Redesigning a helical minibinder against a bacterial phasin

A phenylalanine of the target, its ring touched by both helices of the starting binder, was the landmark of this site. It belonged to a phasin domain-containing protein from an unclassified bacterium, and around it lay a long, mostly helical surface rich in alanine, leucine and valine. Every structure described here, and every gain, loss or lack of change, was a computational estimate rather than a measurement.

Target sequence: MSQPPEFEIPENVRDFAEKSVDQAKDAYSQLMDATKKAQDVVAKSSEVMTSGAKELNEKALGFAMDNMDASFKLAGQLVSAKDLQEALEIQSKFARKQMESYTEQTKEISNLMASAAKKAQPK

Starting binder, 69 residues: MDEELERLRRLLRRFMREFKREFDGSNPDARILLGLIFGNIFFPLSGFLRVVEGLARRAERRRRRRRRR

This is the structural model for those sequences.
């Protein structure tokens, strides 16, 4: 009666998942470097950019990086989950937390868009 | 920049092929765990790559216009 079902994850599968997360982190680091290079080229080619547009772009990219960092933290927790119920609970908590973060990110982006439009008004 | 992005694209395709091979060979519990991990990593990573590719194309078009002048 008191024997719960076993979460049967072979050690080699868990090792594969860990290595895959590490490889993905390396790919993310390379992608961040490419992003910085692309931004530099665009900035040098476009000598005029409103301060509002620049701030909006920087904030949006910062949120994207924060979201990726959160995803990698989640992946580490999932790899270490001892059973499926724990993995699903970790995923469920992440989903709720991310919905809250998305709401705040949308609010900040909306505020920056409104501020940028106000600065662009002639006066 | 194009070489770096193409290398990253090939890396992500290889990543997906290796994932699919492991997923298909795994028991149902392992499949759920693998699906959760890769779903939370692969989709955002692929989306981010597409954004950066668009930015790089925009920069390349501006360089070509300058050279022809």
């Amino acid at each position: 009666m008191s024997q719960p079902p076993e979460f049967e994850i072979p050690e080699n599968v868990r090792d594969f998942a860990e290595k895959s997360v590490d490889q993905a982190k390396d790919a993310y680091s390379q992608l961040m470097d490419a992003t910085k290079k692309a931004q530099d080229v665009v900035a040098k080619s476009s000598e005029v950019m409103t301060s509002g547009a620049k701030e909006l772009n920087e904030k949006a990219l910062g949120f994207a990086m924060d979201n990726m960092d959160a995803s990698f933290k989640l992946a580490g927790q999932l790899v270490s989950a001892k059973d499926l119920q724990e993995a699903l609970e970790i995923q469920s908590k992440f989903a709720r937390k991310q919905m809250e973060s998305y709401t705040e990110q949308t609010k900040e982006i909306s505020n920056l868009m409104a501020s940028a439009a106000k600065k662009a008004q002639p006066k | 920049m194009d070489e770096e992005l193409e290398r990253l694209r090939r890396l992500l395709r290889r990543f997906m092929r290796e994932f699919k091979r492991e997923f298909d060979g795994s028991n149902p519990d392992a499949r759920i765990l693998l699906g959760l991990i890769f779903g939370n990593i692969f989709f955002p990573l692929s989306g981010f790559l597409r954004v950066v590719e668009g930015l790089a194309r925009r920069a390349e078009r501006r360089r070509r216009r300058r050279r022809r002048r």

Each variant was made from the current lead, initially the starting binder, and compared with it. Substitutions were carried forward only when a variant became the new lead.

1. The first substitution, E18->D, shortened an acidic side chain in binder helix 1 that lay against target F16. It was predicted to be tolerated, and the lead stayed as it was. The aspartate still reached F16, which suggested that this contact did not depend on the extra methylene of glutamate.

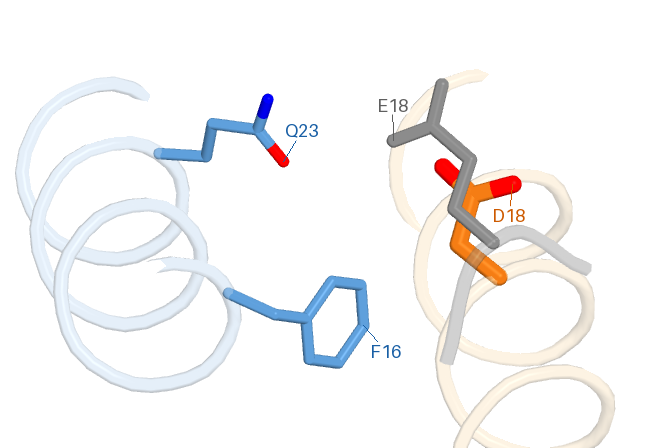
E18->D beside target F16 and Q23, with the old side chain in gray, the new one in orange and target residues in blue. Only one of the repeated predictions is pictured each time, with dashes for its possible hydrogen bonds; some don't hold up in repeat predictions, and the text doesn't count them.

2. Next came M1->L together with D29->A. The binder's terminal methionine had rested on target A34, K37 and A38, and its D29, in helix 2, on target F7. The pair was expected neither to help nor to hurt, and was not kept. Leucine held on to A34 and A38 but gave up K37, while alanine still met F7. Apparently the contact with that ring needed no carboxylate.

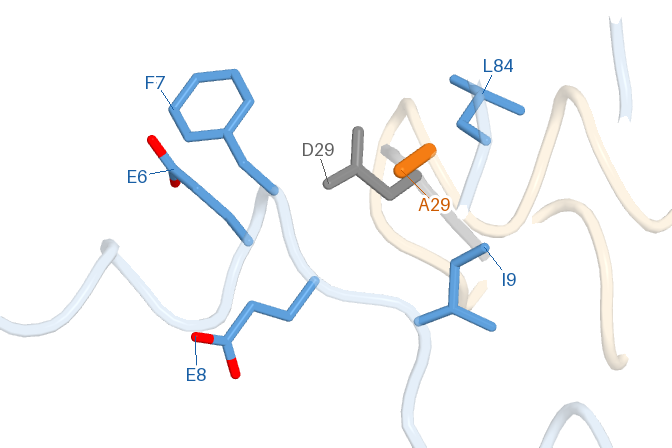
D29->A near target E6, F7, E8, I9 and L84.

3. L8->F put an aromatic ring in helix 1, where leucine had touched target A27, Q30 and L31. This variant was predicted to bind better and became the current lead. The phenylalanine lay on A27 and L31, and the neighboring contacts shifted: binder M1 gained target T35, E4 gained A34 and L5 gained L31. Binder M1 and E4 both left target K37, breaking the E4 salt bridge, and binder L11 drew away from A27. A broad ring over a small alanine and a leucine probably buried enough nonpolar surface to outweigh those losses.

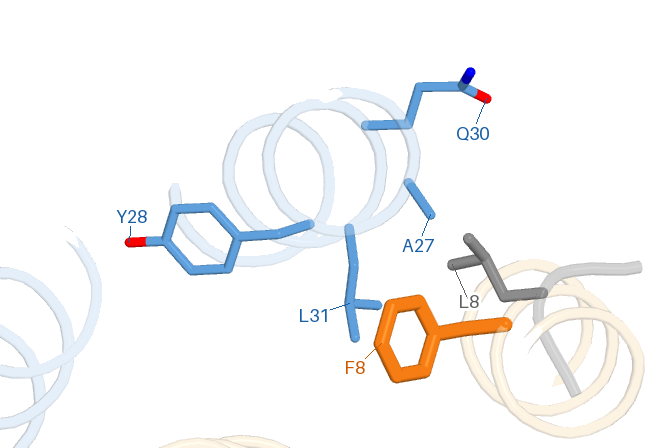
L8->F among target A27, Y28, Q30 and L31.

4. F8->R and D29->M were then combined, replacing the ring on target A27 and L31 and the aspartate next to target F7. The combination was predicted to be severely damaging and was dropped. No reliable binding arrangement emerged, so the new contacts could not be read. Placing a charged guanidinium group on a nonpolar patch seemed the likelier cause, particularly as position 29 had accepted alanine, but the two substitutions were not separated.

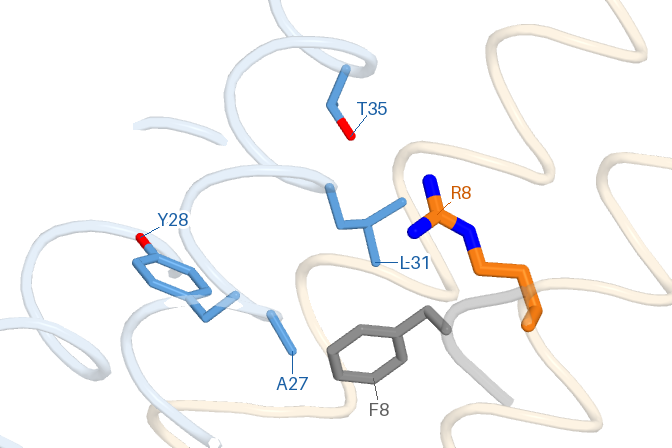
F8->R, laid onto the earlier design's pose, with target A27, Y28, L31 and T35.

5. Both D29->Y and I37->M fell in helix 2, where the aspartate had bordered target F7 and the isoleucine had sat on target L78 and V79. The variant was predicted to bind far worse and was discarded. Yet tyrosine reached target E6, F7 and L84, and methionine added target A17 and A75 to the old partners. Elsewhere, binder F48 gained target M65, binder I41 lost A75, and a salt bridge from binder R65 to target E47 disappeared. The contacts did not clearly explain so large a decline; touching more residues evidently did not guarantee a better fit.

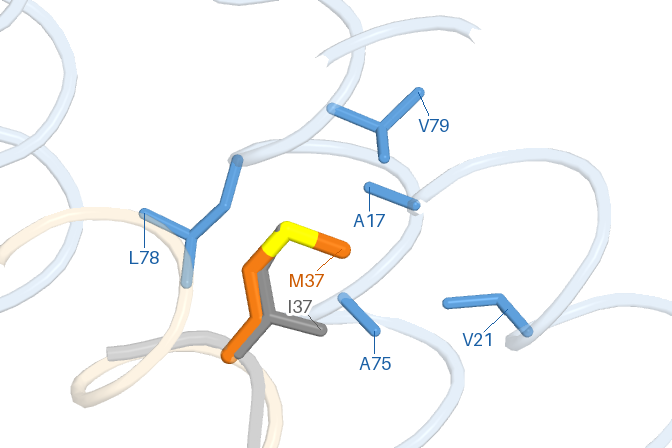
I37->M surrounded by target A17, V21, A75, L78 and V79.

6. N40->I was paired with R58->K. Binder N40 had hydrogen-bonded to the backbone of target S71 and to target Q91 while leaning on L74, whereas binder R58 had only grazed target A53. The change was expected to hurt badly and was not retained. The model could no longer place the binder with confidence. An isoleucine side chain cannot form hydrogen bonds, so losing the asparagine was a more plausible cause than the conservative exchange at 58, although neither was tested alone.

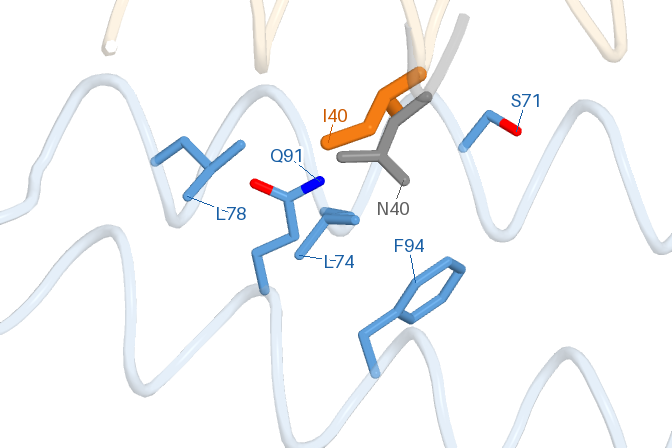
N40->I with target S71, L74, L78, Q91 and F94.

7. A30->G and I41->T trimmed two side chains in helix 2: an alanine against target V13, and an isoleucine then against target F72 and A75. Together they were predicted to be highly damaging, and the lead was unchanged. Glycine scarcely reached V13, and threonine kept F72 but traded A75 for A24. Some new contacts formed nearby, but the hydrogen bond from binder N40 to target S71 was lost. Glycine may have loosened the helix, and the threonine hydroxyl may have sat poorly among nonpolar neighbors; either or both could have contributed.

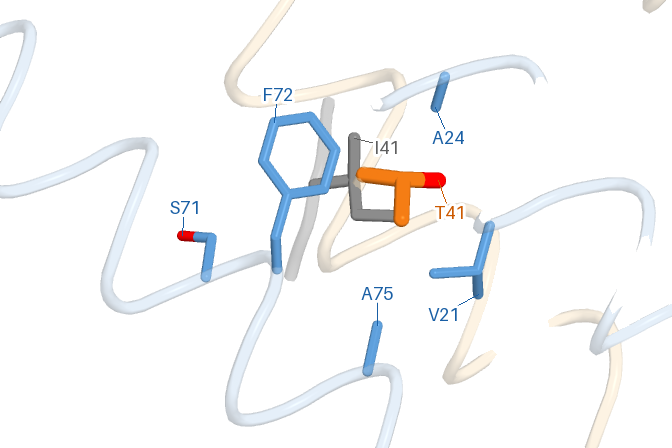
I41->T near target V21, A24, S71, F72 and A75.

8. L5->I moved the branch point of a helix 1 side chain that rested on target L31. The variant was predicted to bind worse and was set aside. Isoleucine made only glancing contact with L31; farther off, binder I41 gained target V21 and binder R65 lost its salt bridge to target E47. Since the two side chains are isomers, shape probably mattered here, with leucine's more distant branch better placed to reach L31.

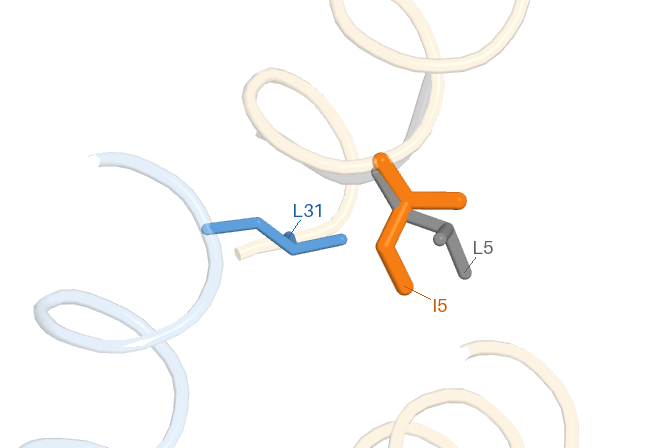
L5->I opposite target L31.

9. L11->F and R62->V altered widely separated parts of the binder. The leucine in helix 1 had been just within reach of target A27, and the arginine late in helix 2 had lain on target S45. This pair was predicted to be advantageous and gave the new lead. Phenylalanine spread across target Q23, A24 and A27, while valine met target V41, S45 and V48. Binder F38 also gained target F16, P44 gained S71, and I41 exchanged F72 for V21, though the R65 salt bridge was lost. Both new side chains plausibly improved nonpolar coverage, but their shares could not be assigned.

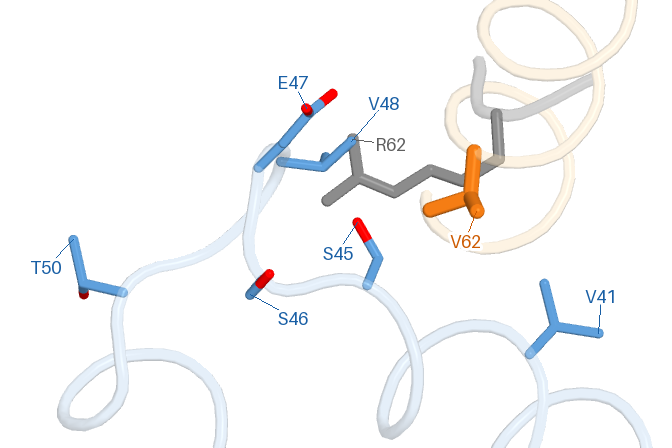
R62->V beside target V41, S45, S46, E47, V48 and T50.

10. E18->D returned in this new background, where the glutamate still touched target F16. Once more the substitution was predicted to be tolerated and was not adopted. Aspartate preserved the contact, so side-chain length again appeared to matter little.

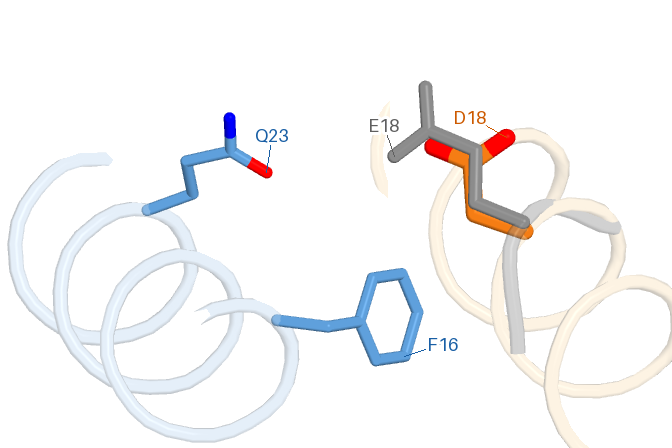
E18->D with target F16 and Q23.

11. M1->V changed the binder's first residue, which by then touched target A34. No appreciable change in binding was predicted, and methionine stayed. Valine contacted target A34 and A38. Binder I41 regained target F72, while V52 lost L31, I55's position, then a leucine, lost A38, and R69 lost a salt bridge to E47. Taken with the earlier leucine, this suggested an undemanding terminus that accepted several nonpolar shapes.

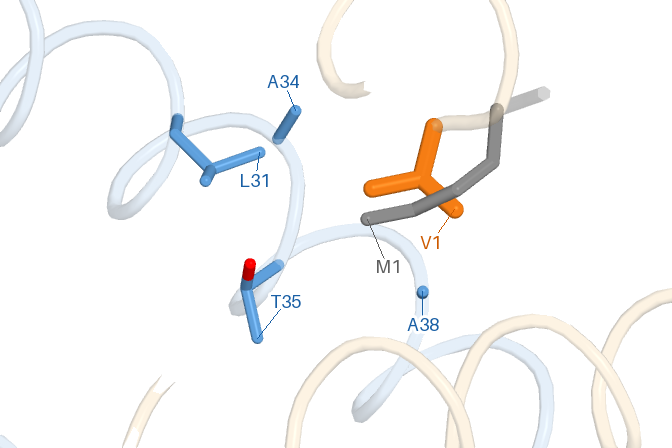
M1->V near target L31, A34, T35 and A38.

12. F48->V removed a helix 2 ring that lay among target Y28, L31, M32 and A64. The smaller residue was predicted to be tolerated, though it did not displace the lead. Valine retained only Y28 and A64, and the salt bridge from binder R69 to target E47 was again absent. The contacts did not explain why so much bulk could be spared.

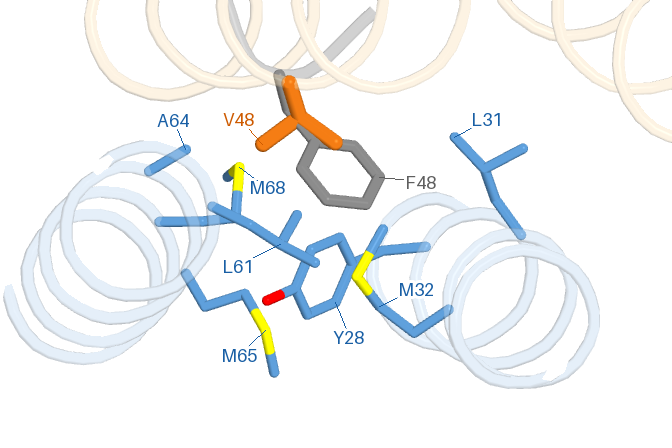
F48->V among target Y28, L31, M32, L61, A64, M65 and M68.

13. L45->G came with V62->L. Binder L45 had pressed on target M68, and binder V62 on target V41, S45 and V48. This variant was predicted to bind much worse and went no further. Glycine hardly touched target Y28 and M68, and leucine kept S45 and V48 without V41. Helix 1 contacts also rearranged: binder F15 left target A24, and F19 met target F16 as E18 and the helix 2 residue F38 left it. A gap and added flexibility in the middle of helix 2 offered a likely explanation, but the leucine could not be cleared.

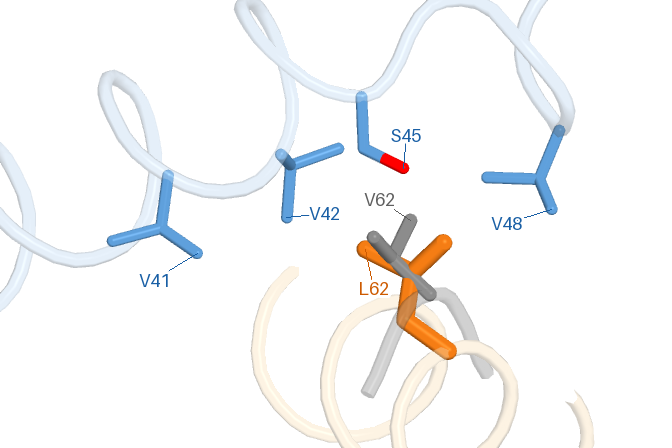
V62->L with target V41, V42, S45 and V48.

14. E18->T took the charge away from the binder residue adjoining target F16. It was expected to make little difference, and glutamate was retained. Threonine touched F16 just as both acids had, implying that neither the charge nor the exact shape was important there.

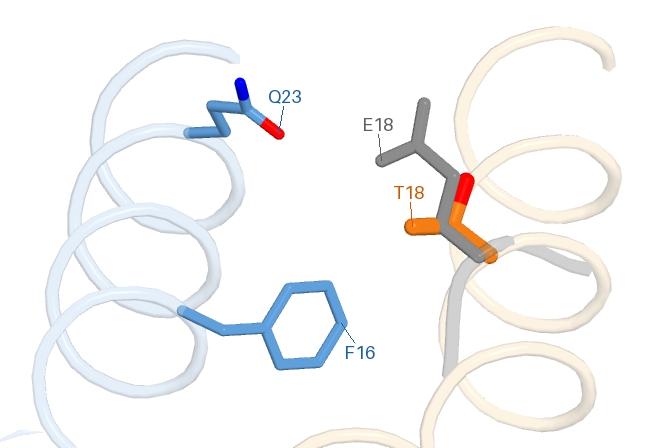
E18->T beside target F16 and Q23.

15. L45->M and L55->I exchanged two leucines of helix 2, the first on target M68 and the second on target T35, A38, Q39 and V42. The pair was expected to help, and the variant took over as the current lead. Methionine maintained the M68 contact. Isoleucine kept A38 and Q39, released T35 and V42, and reached target L61, while binder I41 recovered target F72. A flexible methionine and a differently branched side chain may have seated the helix more snugly, but neither could be credited alone.

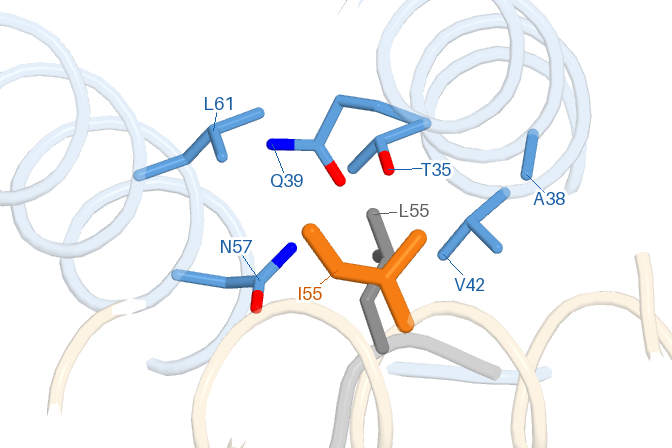
L55->I among target T35, A38, Q39, V42, N57 and L61.

16. A59->L enlarged a helix 2 residue that faced target A38. The prediction was for essentially unchanged binding, so alanine remained. Leucine extended to target V41 and V42 as well, and binder F43 gained target Y102, but binder V62 lost V41. The leucine may largely have taken over surface that was already covered.

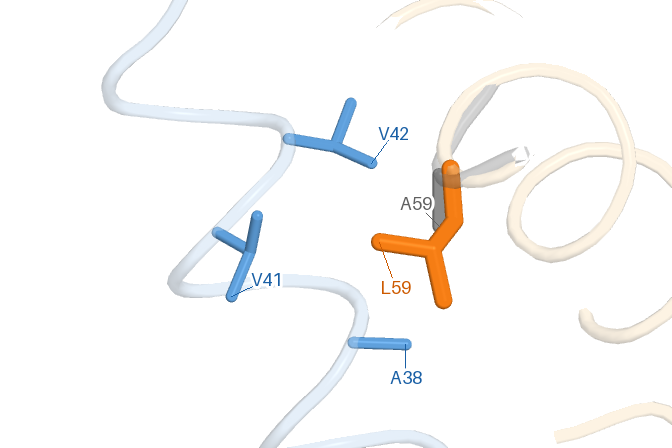
A59->L against target A38, V41 and V42.

17. D29->E lengthened a binder side chain that touched target F7 and by now hydrogen-bonded to the backbone of target E8. It was predicted to be tolerated and was not carried forward. Glutamate kept F7 and reached target L84 but lost the hydrogen bond. As alanine had also been accepted, that bond was probably dispensable.

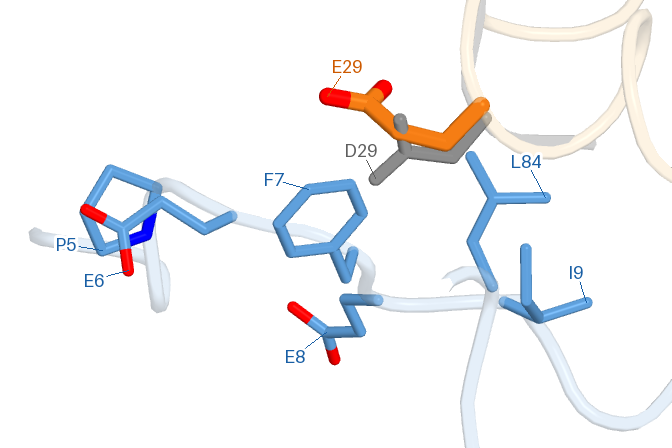
D29->E near target P5, E6, F7, E8, I9 and L84.

The best design overall was variant 15, carrying L8->F, L11->F, L45->M, L55->I and R62->V. It was predicted to bind far better than the starting binder, with a confidently modelled interface.

Final binder: MDEELERFRRFLRRFMREFKREFDGSNPDARILLGLIFGNIFFPMSGFLRVVEGIARRAERVRRRRRRR

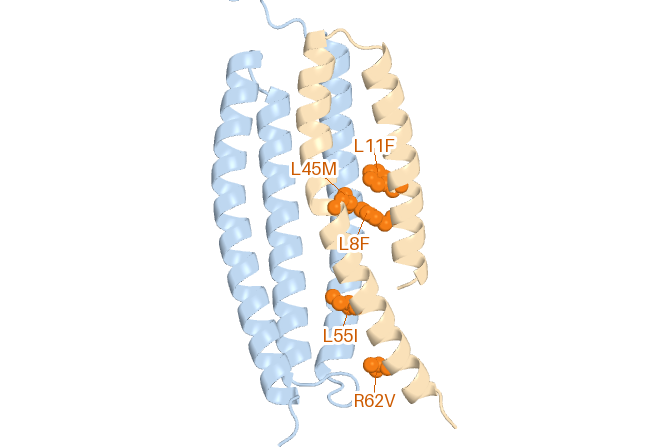
The final complex, with the target in pale blue, the binder in pale orange and side chains differing from the start as orange spheres.

For this target, the predictions favored continuous, well-fitted nonpolar coverage. In binder helix 1, that meant leucine at 5 and phenylalanine at 8, over target L31 and A27, each supported by a single substitution. Along helix 2, the preferred design placed isoleucines at 37 and 41 against target L78, V79, V21, F72 and A75, with N40 supplying hydrogen bonds to target S71 and Q91. It also had a ring at 11 over target A24 and A27, methionine at 45 on M68, isoleucine at 55 toward L61, and valine at 62 by V41 and V48. The evidence for all of these came from paired substitutions.

Binder positions 1, 18, 48 and 59 accepted the alternatives tried, as did 29 with alanine or glutamate, and the salt bridges to target K37 and from binder R65 could be given up. The predictions argued against isoleucine at 5 and, less specifically, against charge at 8, glycine at 30 or 45, loss of the amide at 40, a polar residue at 41, and tyrosine at 29 combined with methionine at 37.